A nanobody against reactive intermediate/imine deaminase

A phenylalanine near the end of a helix sat at the heart of this site, ringed by small alanines, with an arginine and a glutamate farther out. The target was reactive intermediate/imine deaminase from unclassified Syntrophobacteraceae, and the binder was a nanobody. Nobody measured binding here: every structure and outcome was a computed prediction.

Target sequence: MGLVSVQTQRAPAAVGPYSRAIQAGPWLFVSGQIGLQPGAADLVSADFSAQTRQVLANLGAILADSGYALTDVVAVDAFLMDLGRFAVFNEIYAAFFGDHRPARAAVEVKALPKGAQIEIKCVAYRA

Starting nanobody: QVQLQESGGGLVEAGGSLRLSCLGSGLTDSFFYMGWFRQAPGKEREFVASIIFIGGFTNYADSVKGRFTISRDNAKNTVYLQMSSLKPEDTAVYYCAGGETVSKRVWGQGTQVTVSS

Predicted structure:
């Protein structure tokens, strides 16, 4: 059973030598997303909340086009430029996932690609 | 200002169906989601279903999966909850809610759903 790269037009294309996501059997490994709209060169906005919504939408599109539901997400890593915005992040995150509670880490980082304020990576599983 | 108004509640026999509507007015560009919550007498308000405006992704509580479907009509700023295979345990006041975040969400006034056995 080989590895499969995921293709979708509803999330930003990979901007370097990596796959948007890799499916390995029941597992889907989704590359970190920043707040770019599909096909756009720049972040959706300088606003943290707008970037967070766009990041989550990008993850959702990759999951859906790969045949995975949001409830299949088992692990999330969030990388924020400023953990002072963690409460706002949590509230948008909670709205996105509803009652679902993936395992999660959140950390503050020195820099993100394109000057993004947030990047989110996730792993999904469907038996 | 953002306002949400529910409609479609009523009395229905167990096994029946009912469709709730939530009309939104004054929605901002940052409005992120709408959803449904319910509260039975003496119980805490609980999540039922939600739909994310960007992308249309949906979430359901385990207790309603496969029986309830949430959908949105963008042209009418209306979110629907189609309820099927209703059980007496589904009896509650159903509230529409939505916003930019969960803590800053706007609530409707609620609509009663009563499922008779």
């Amino acid at each position: 059973m080989g590895l499969v790269s995921v293709q979708t037009q509803r999330a930003p294309a990979a901007v370097g030598p990596y796959s948007r996501a890799i499916q390995a059997g029941p597992w889907l490994f989704v590359s970190g997303q920043i707040g770019l709209q599909p096909g756009a060169a720049d972040l959706v906005s300088a606003d943290f909340s707008a970037q967070t919504r766009q990041v989550l939408a990008n993850l959702g599109a990759i999951l859906a086009d790969s045949g995975y539901a949001l409830t299949d997400v088992v692990a999330v890593d969030a990388f924020l430029m400023d953990l002072g915005r963690f409460a706002v992040f949590n509230e948008i995150y909670a709205a996105f996932f509803g009652d679902h509670r993936p395992a999660r880490a959140a950390v503050e980082v020195k820099a993100l690609p394109k000057g993004a304020q947030i990047e989110i990576k996730c792993v999904a599983y469907r038996a | 200002q953002v306002q949400l108004q529910e409609s479609g509640g009523g009395l229905v026999e167990a096994g029946g169906s009912l469709r709730l509507s939530c009309l939104g007015s004054g929605l901002t560009d940052s409005f992120f989601y709408m959803g449904w919550f319910r509260q039975a007498p003496g119980k805490e308000r609980e999540f039922v279903a939600s739909i994310i405006f960007i992308g249309g992704f949906t979430n359901y509580a385990d207790s309603v999966k496969g029986r309830f479907t949430i959908s949105r009509d963008n042209a009418k700023n209306t979110v629907y909850l189609q309820m099927s295979s209703l059980k007496p345990e589904d009896t509650a006041v159903y509230y529409c809610a939505g916003g930019e975040t969960v803590s800053k969400r706007v609530w409707g006034q609620g609509t009663q759903v009563t499922v008779s056995s």

Numbering runs sequentially along each chain and follows no antibody scheme. That central phenylalanine, target F96, met binder F32 from the CDR1 loop and I52, F57 and N59 from CDR2, while CDR3 lay against target E91. Each mutant carried swaps in the binder and was compared with the current lead, initially the starting nanobody.

1. Y33H+S50G+N59Q altered CDR1 and CDR2. Y33 had rested on target A95, which S50 only grazed, while N59 hydrogen-bonded to the backbone of target F96 and touched F97 and G98. When we introduced these swaps, what we saw was much looser predicted binding. The mutant could not be placed reliably on the target. A more polar ring at 33 or a longer amide at 59 may have fitted poorly, but neither was tested alone.

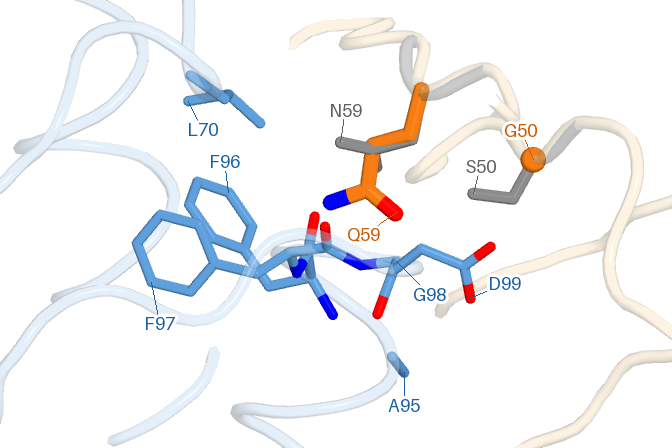
N59Q and S50G near target A95, F96 and F97, with old side chains gray, new ones orange and target residues blue. These views use one predicted model apiece and draw its polar contacts as dashes; the text goes by what most predictions agree on, which may be fewer bonds.

2. Y33F+N59V removed the hydroxyl from the ring on target A95 and replaced the amide bonded to target F96. The short version: likely better binding, making this the current lead. F33 stayed on A95, V59 settled against target L70 and F97, and binder framework residue K65 gained a hydrogen bond to target T71. A compact hydrophobic group in that greasy spot plausibly outweighed the lost backbone bond, though F33 may have contributed.

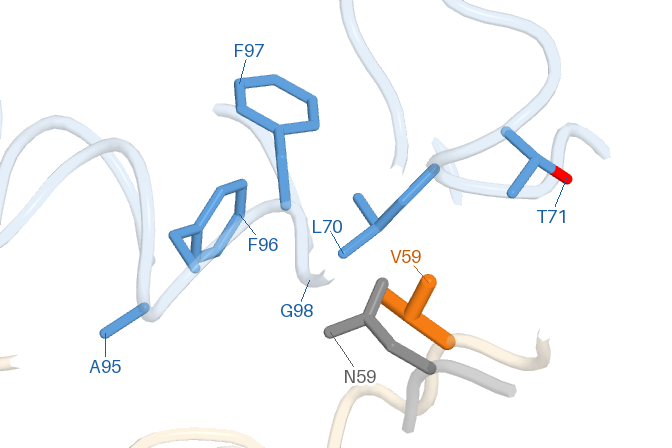
N59V among target L70, F96 and F97.

3. S30Y+V102H put rings in CDR1 and CDR3. S30 had skimmed target R53, while V102 lay on target A94 and A95 and bonded to E91 through its backbone. This mutant entered as a large predicted regression from the current lead. Its position on the target was uncertain. Alanines let a partner approach a helix closely, so histidine may have been too bulky where valine had fitted.

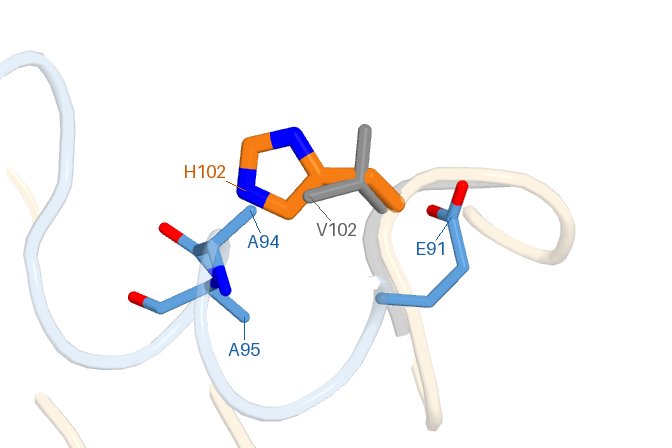
V102H beside target E91, A94 and A95.

4. I52Y+V59F enlarged two CDR2 side chains: I52, which leaned on target F96, and V59, which sat against target L70 and F97. With these introduced, we saw predicted binding loosen sharply. No trustworthy binding geometry emerged. Aromatic rings often suit hydrophobic surfaces, but one or both probably lacked room here.

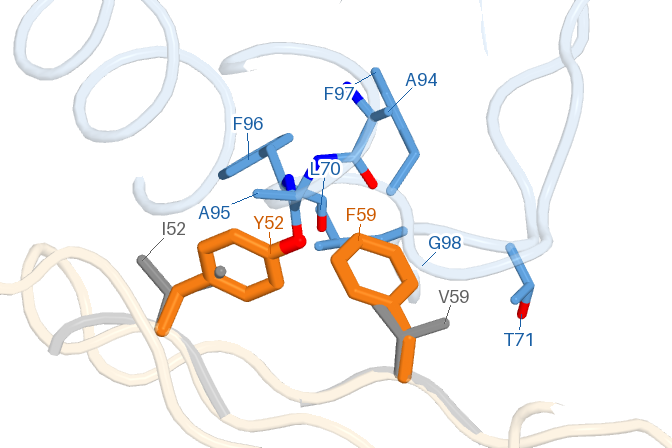
V59F and I52Y near target L70, F96 and F97.

5. G55Q+F57M+T58Y reworked CDR2. G55 and T58 had only brushed target R10 and L70, respectively, while binder F57 covered target A57, G60 and A61. In short, binding was likely much worse. The model found no dependable placement. Glycine permits backbone turns that other residues resist, so losing it may have distorted the loop, although either companion swap could have been responsible.

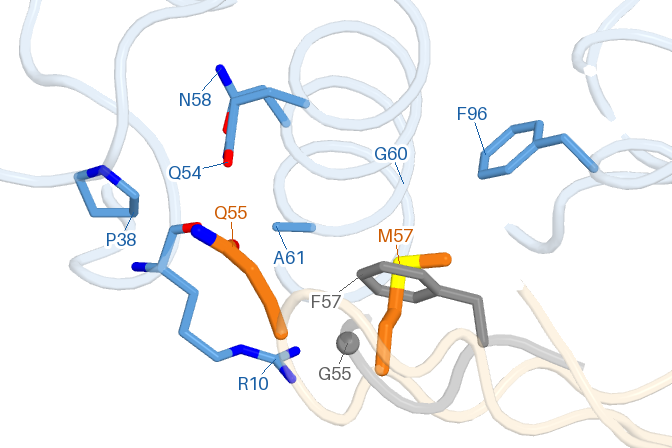
F57M and G55Q near target R10, G60 and A61.

6. D29E+S30D+T101D placed acidic side chains in CDR1 and CDR3. D29 had no consistent target contact, S30 grazed target R53, and T101 touched target E91. The entry for this mutant was a predicted improvement, and it became the current lead. D30 formed a salt bridge with R53, the most obvious explanation, while E29 still made no lasting contact. Binder I54 also reached R53, and V102 made a backbone-to-backbone hydrogen bond with E91. D101 touched target I92 but sat near the like charge of E91, so it may have been merely tolerated.

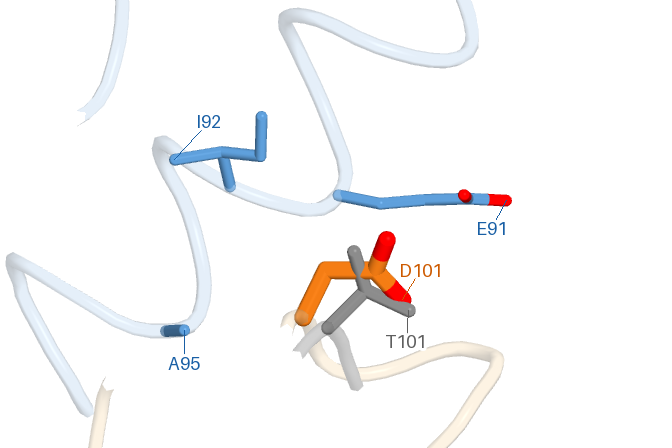
T101D beside target E91, I92 and A95.

7. F32P+I52M changed residues that shared target F96; F32 also spanned target R53, I92 and A95. Introducing the pair gave far looser predicted binding. The arrangement of the complex became unclear. Proline could hardly cover the same surface as phenylalanine and would constrain CDR1, while flexible methionine may have filled the isoleucine's space less snugly.

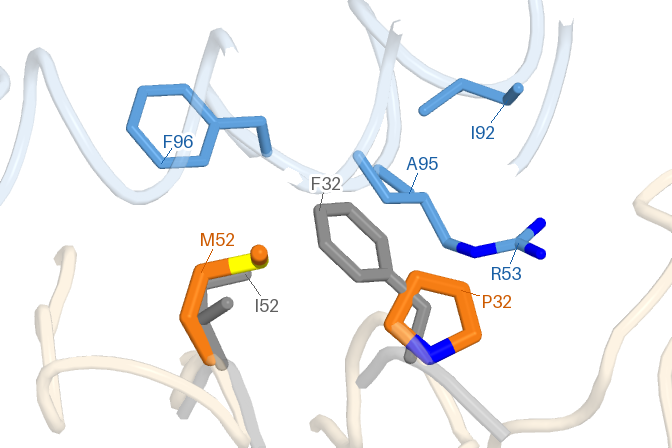
F32P and I52M near target R53, I92 and F96.

8. D101G+V102R altered CDR3, where D101 met target E91 and I92, and V102 lay across target E91, A94 and A95. The short version was likely much worse binding. No convincing docked structure resulted. Removing an acid and adding a base near E91 looked sensible by charge, but arginine may have crowded the helix, and glycine may have slackened the loop.

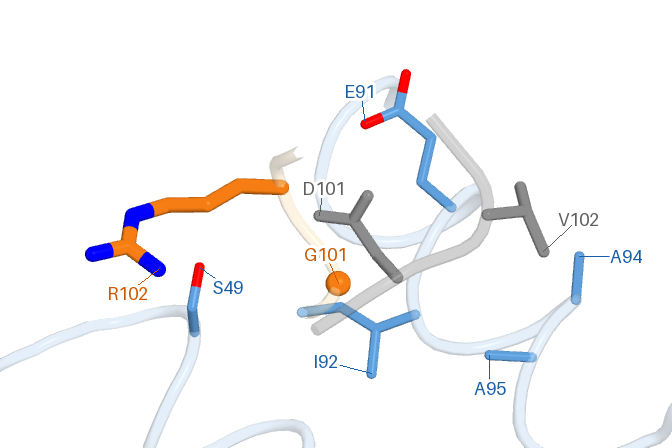
V102R and D101G near target E91, A94 and A95.

9. S50N+D101E lengthened S50, which scarcely reached target A95, and D101, which lay against target E91 and I92. The mutant went down as a large predicted step back from the current lead. N50 gained a hydrogen bond to the A95 backbone, but E101 lost I92 and stayed near the negative charge of E91. V102 traded its backbone-to-backbone bond for another bond to E91, binder S103 lost its packing there, and I54 left target R53. The new bond apparently could not pay for a poorer fit elsewhere.

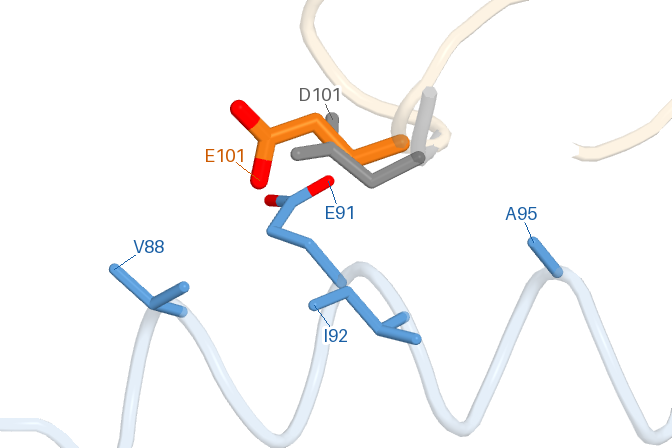
D101E beside target E91, I92 and A95.

10. I54F+F57Y added bulk to CDR2. I54 had touched target R53 and A57, and binder F57 lay along target A57, G60, A61 and A64. When these went in, predicted binding was much looser. The model could not settle on an orientation. This stretch of helix, rich in alanine and glycine, may have offered no pocket for another ring and no partner for a hydroxyl.

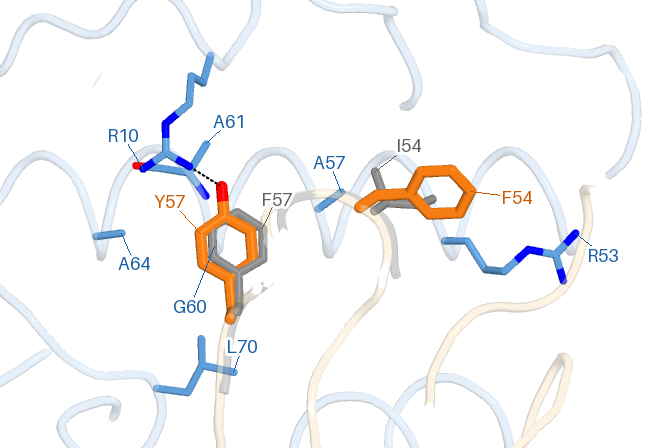
F57Y and I54F near target R53, A57, G60 and A61.

11. T58I+V59R replaced T58, at the edge of target L70, and V59, nestled against target L70 and F97. Briefly put, binding was likely far worse. The binder's placement was too doubtful to read contacts from. A long, charged arginine probably suited that hydrophobic spot badly, though the swap at 58 could also have mattered.

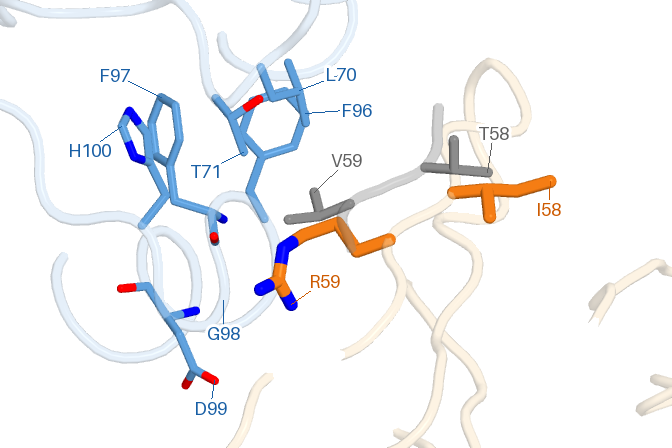
V59R and T58I near target L70, T71 and F97.

12. F53L+F57I exchanged two CDR2 rings for aliphatic side chains. Binder F53 had no regular target contact, while F57 covered target A57, G60, A61 and A64. This entry was a predicted advance and became the current lead. I57 touched target G60 and L70, L53 stayed clear of the target, and the backbone of binder G55 gained a hydrogen bond to target R10. A compact, branched residue may have let the loop seat better, which would fit the earlier methionine and tyrosine results, but L53 might have helped indirectly.

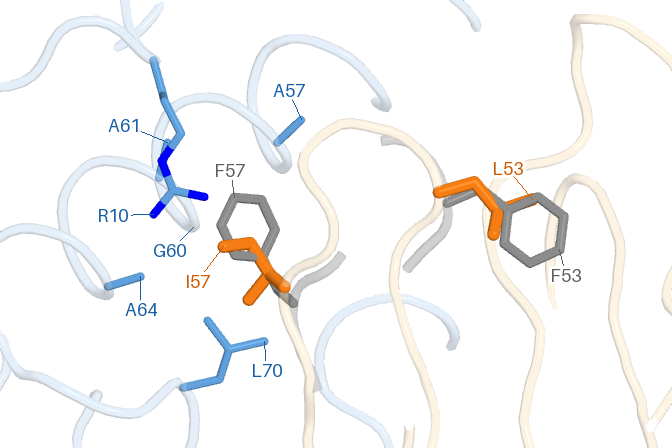
F57I and F53L near target R10, G60 and L70.

13. E100D+V102I made conservative changes in CDR3. E100 had lightly touched target R53 and I92, while V102 held target E91, A94 and A95. On introducing them, we saw a steep drop in predicted binding. No reliable complex emerged. Every replacement tried at 102 was larger than valine, suggesting a tight space, although each came with another swap.

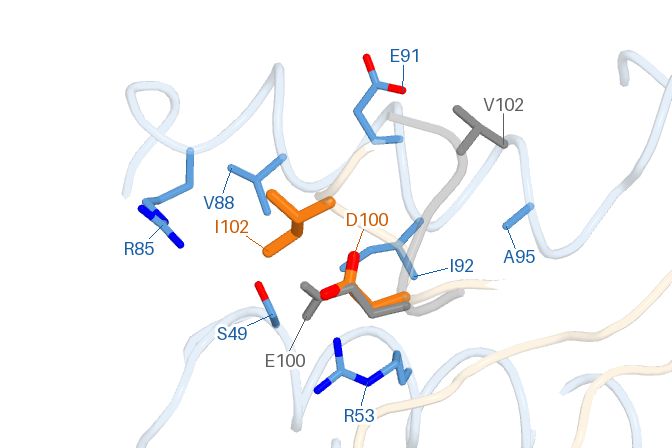
V102I and E100D near target R53, E91 and A95.

14. V59T+S103G changed V59, on target L70 and F97, and S103, which touched target E91 and bonded to it through the backbone. The short version here: likely much worse binding. T59 only skimmed target L70, T71, F96 and F97, and G103 hardly reached E91. Binder F32 lost a contact with target L56, and G55 lost its bond to target R10. Threonine is shaped like valine, so its polarity may have been the problem, alongside a looser CDR3.

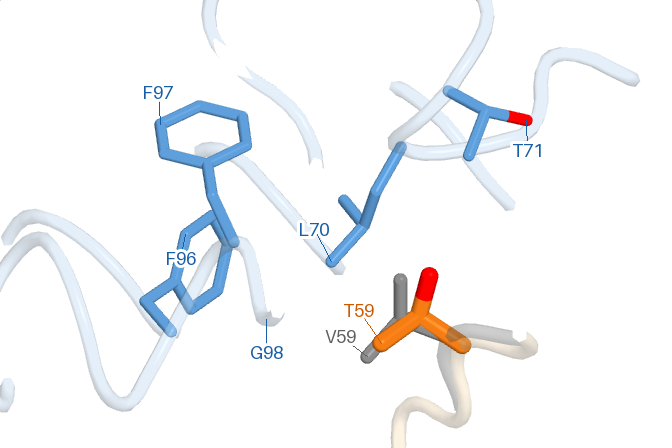
V59T among target L70, T71 and F97.

15. D30G+G55R replaced the acid paired with target R53 and the glycine whose backbone bonded to target R10. Against the current lead, this entered as a large predicted regression. The binding geometry was left unresolved. The salt bridge was necessarily gone, and an arginine near R10 could have added repulsion or strained the loop.

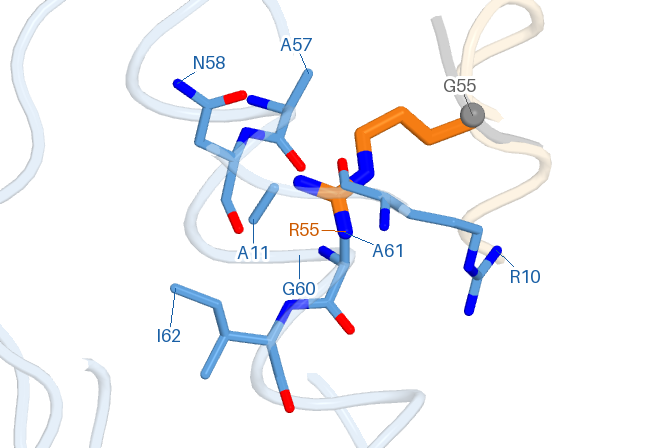
G55R near target R10, A57 and A61.

The best design was mutant 12, which carried D29E+S30D+Y33F+F53L+F57I+N59V+T101D. Its predicted binding was far better than the starting nanobody's, and its interface was modelled with confidence.

Final nanobody: QVQLQESGGGLVEAGGSLRLSCLGSGLTEDFFFMGWFRQAPGKEREFVASIILIGGITVYADSVKGRFTISRDNAKNTVYLQMSSLKPEDTAVYYCAGGEDVSKRVWGQGTQVTVSS

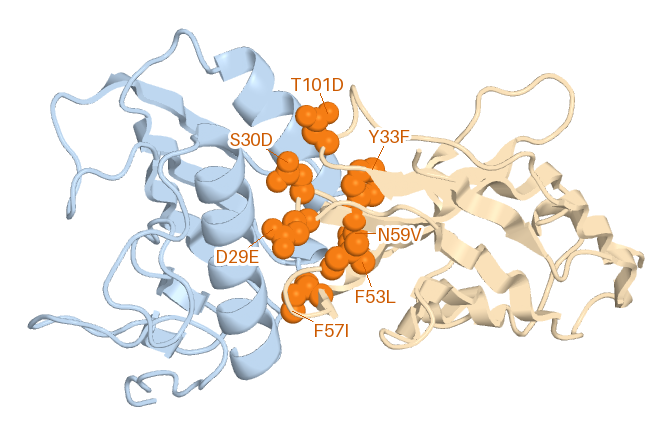
The final complex, with the target pale blue, the binder pale orange and side chains differing from the start as orange spheres.

The predictions favored a close-fitting hydrophobic centre: binder F32 and I52 on target F96, F33 on target A95, I54 on target A57, and compact, branched I57 and V59 beside target L70. Around it, they favored an acid at binder 30 for target R53, glycine at 55 near target R10, and short side chains at 101 to 103, with V102 on target A94 and A95 and backbone bonds to E91. Framework F47 on target G98 and D99, and K65 on target T71, completed the interface. The swaps to avoid appeared to be added bulk at 52, 54 or 102, large or polar residues at 59, and loss of F32 or G55. Since swaps always came in groups, these preferences remain inferences about each position.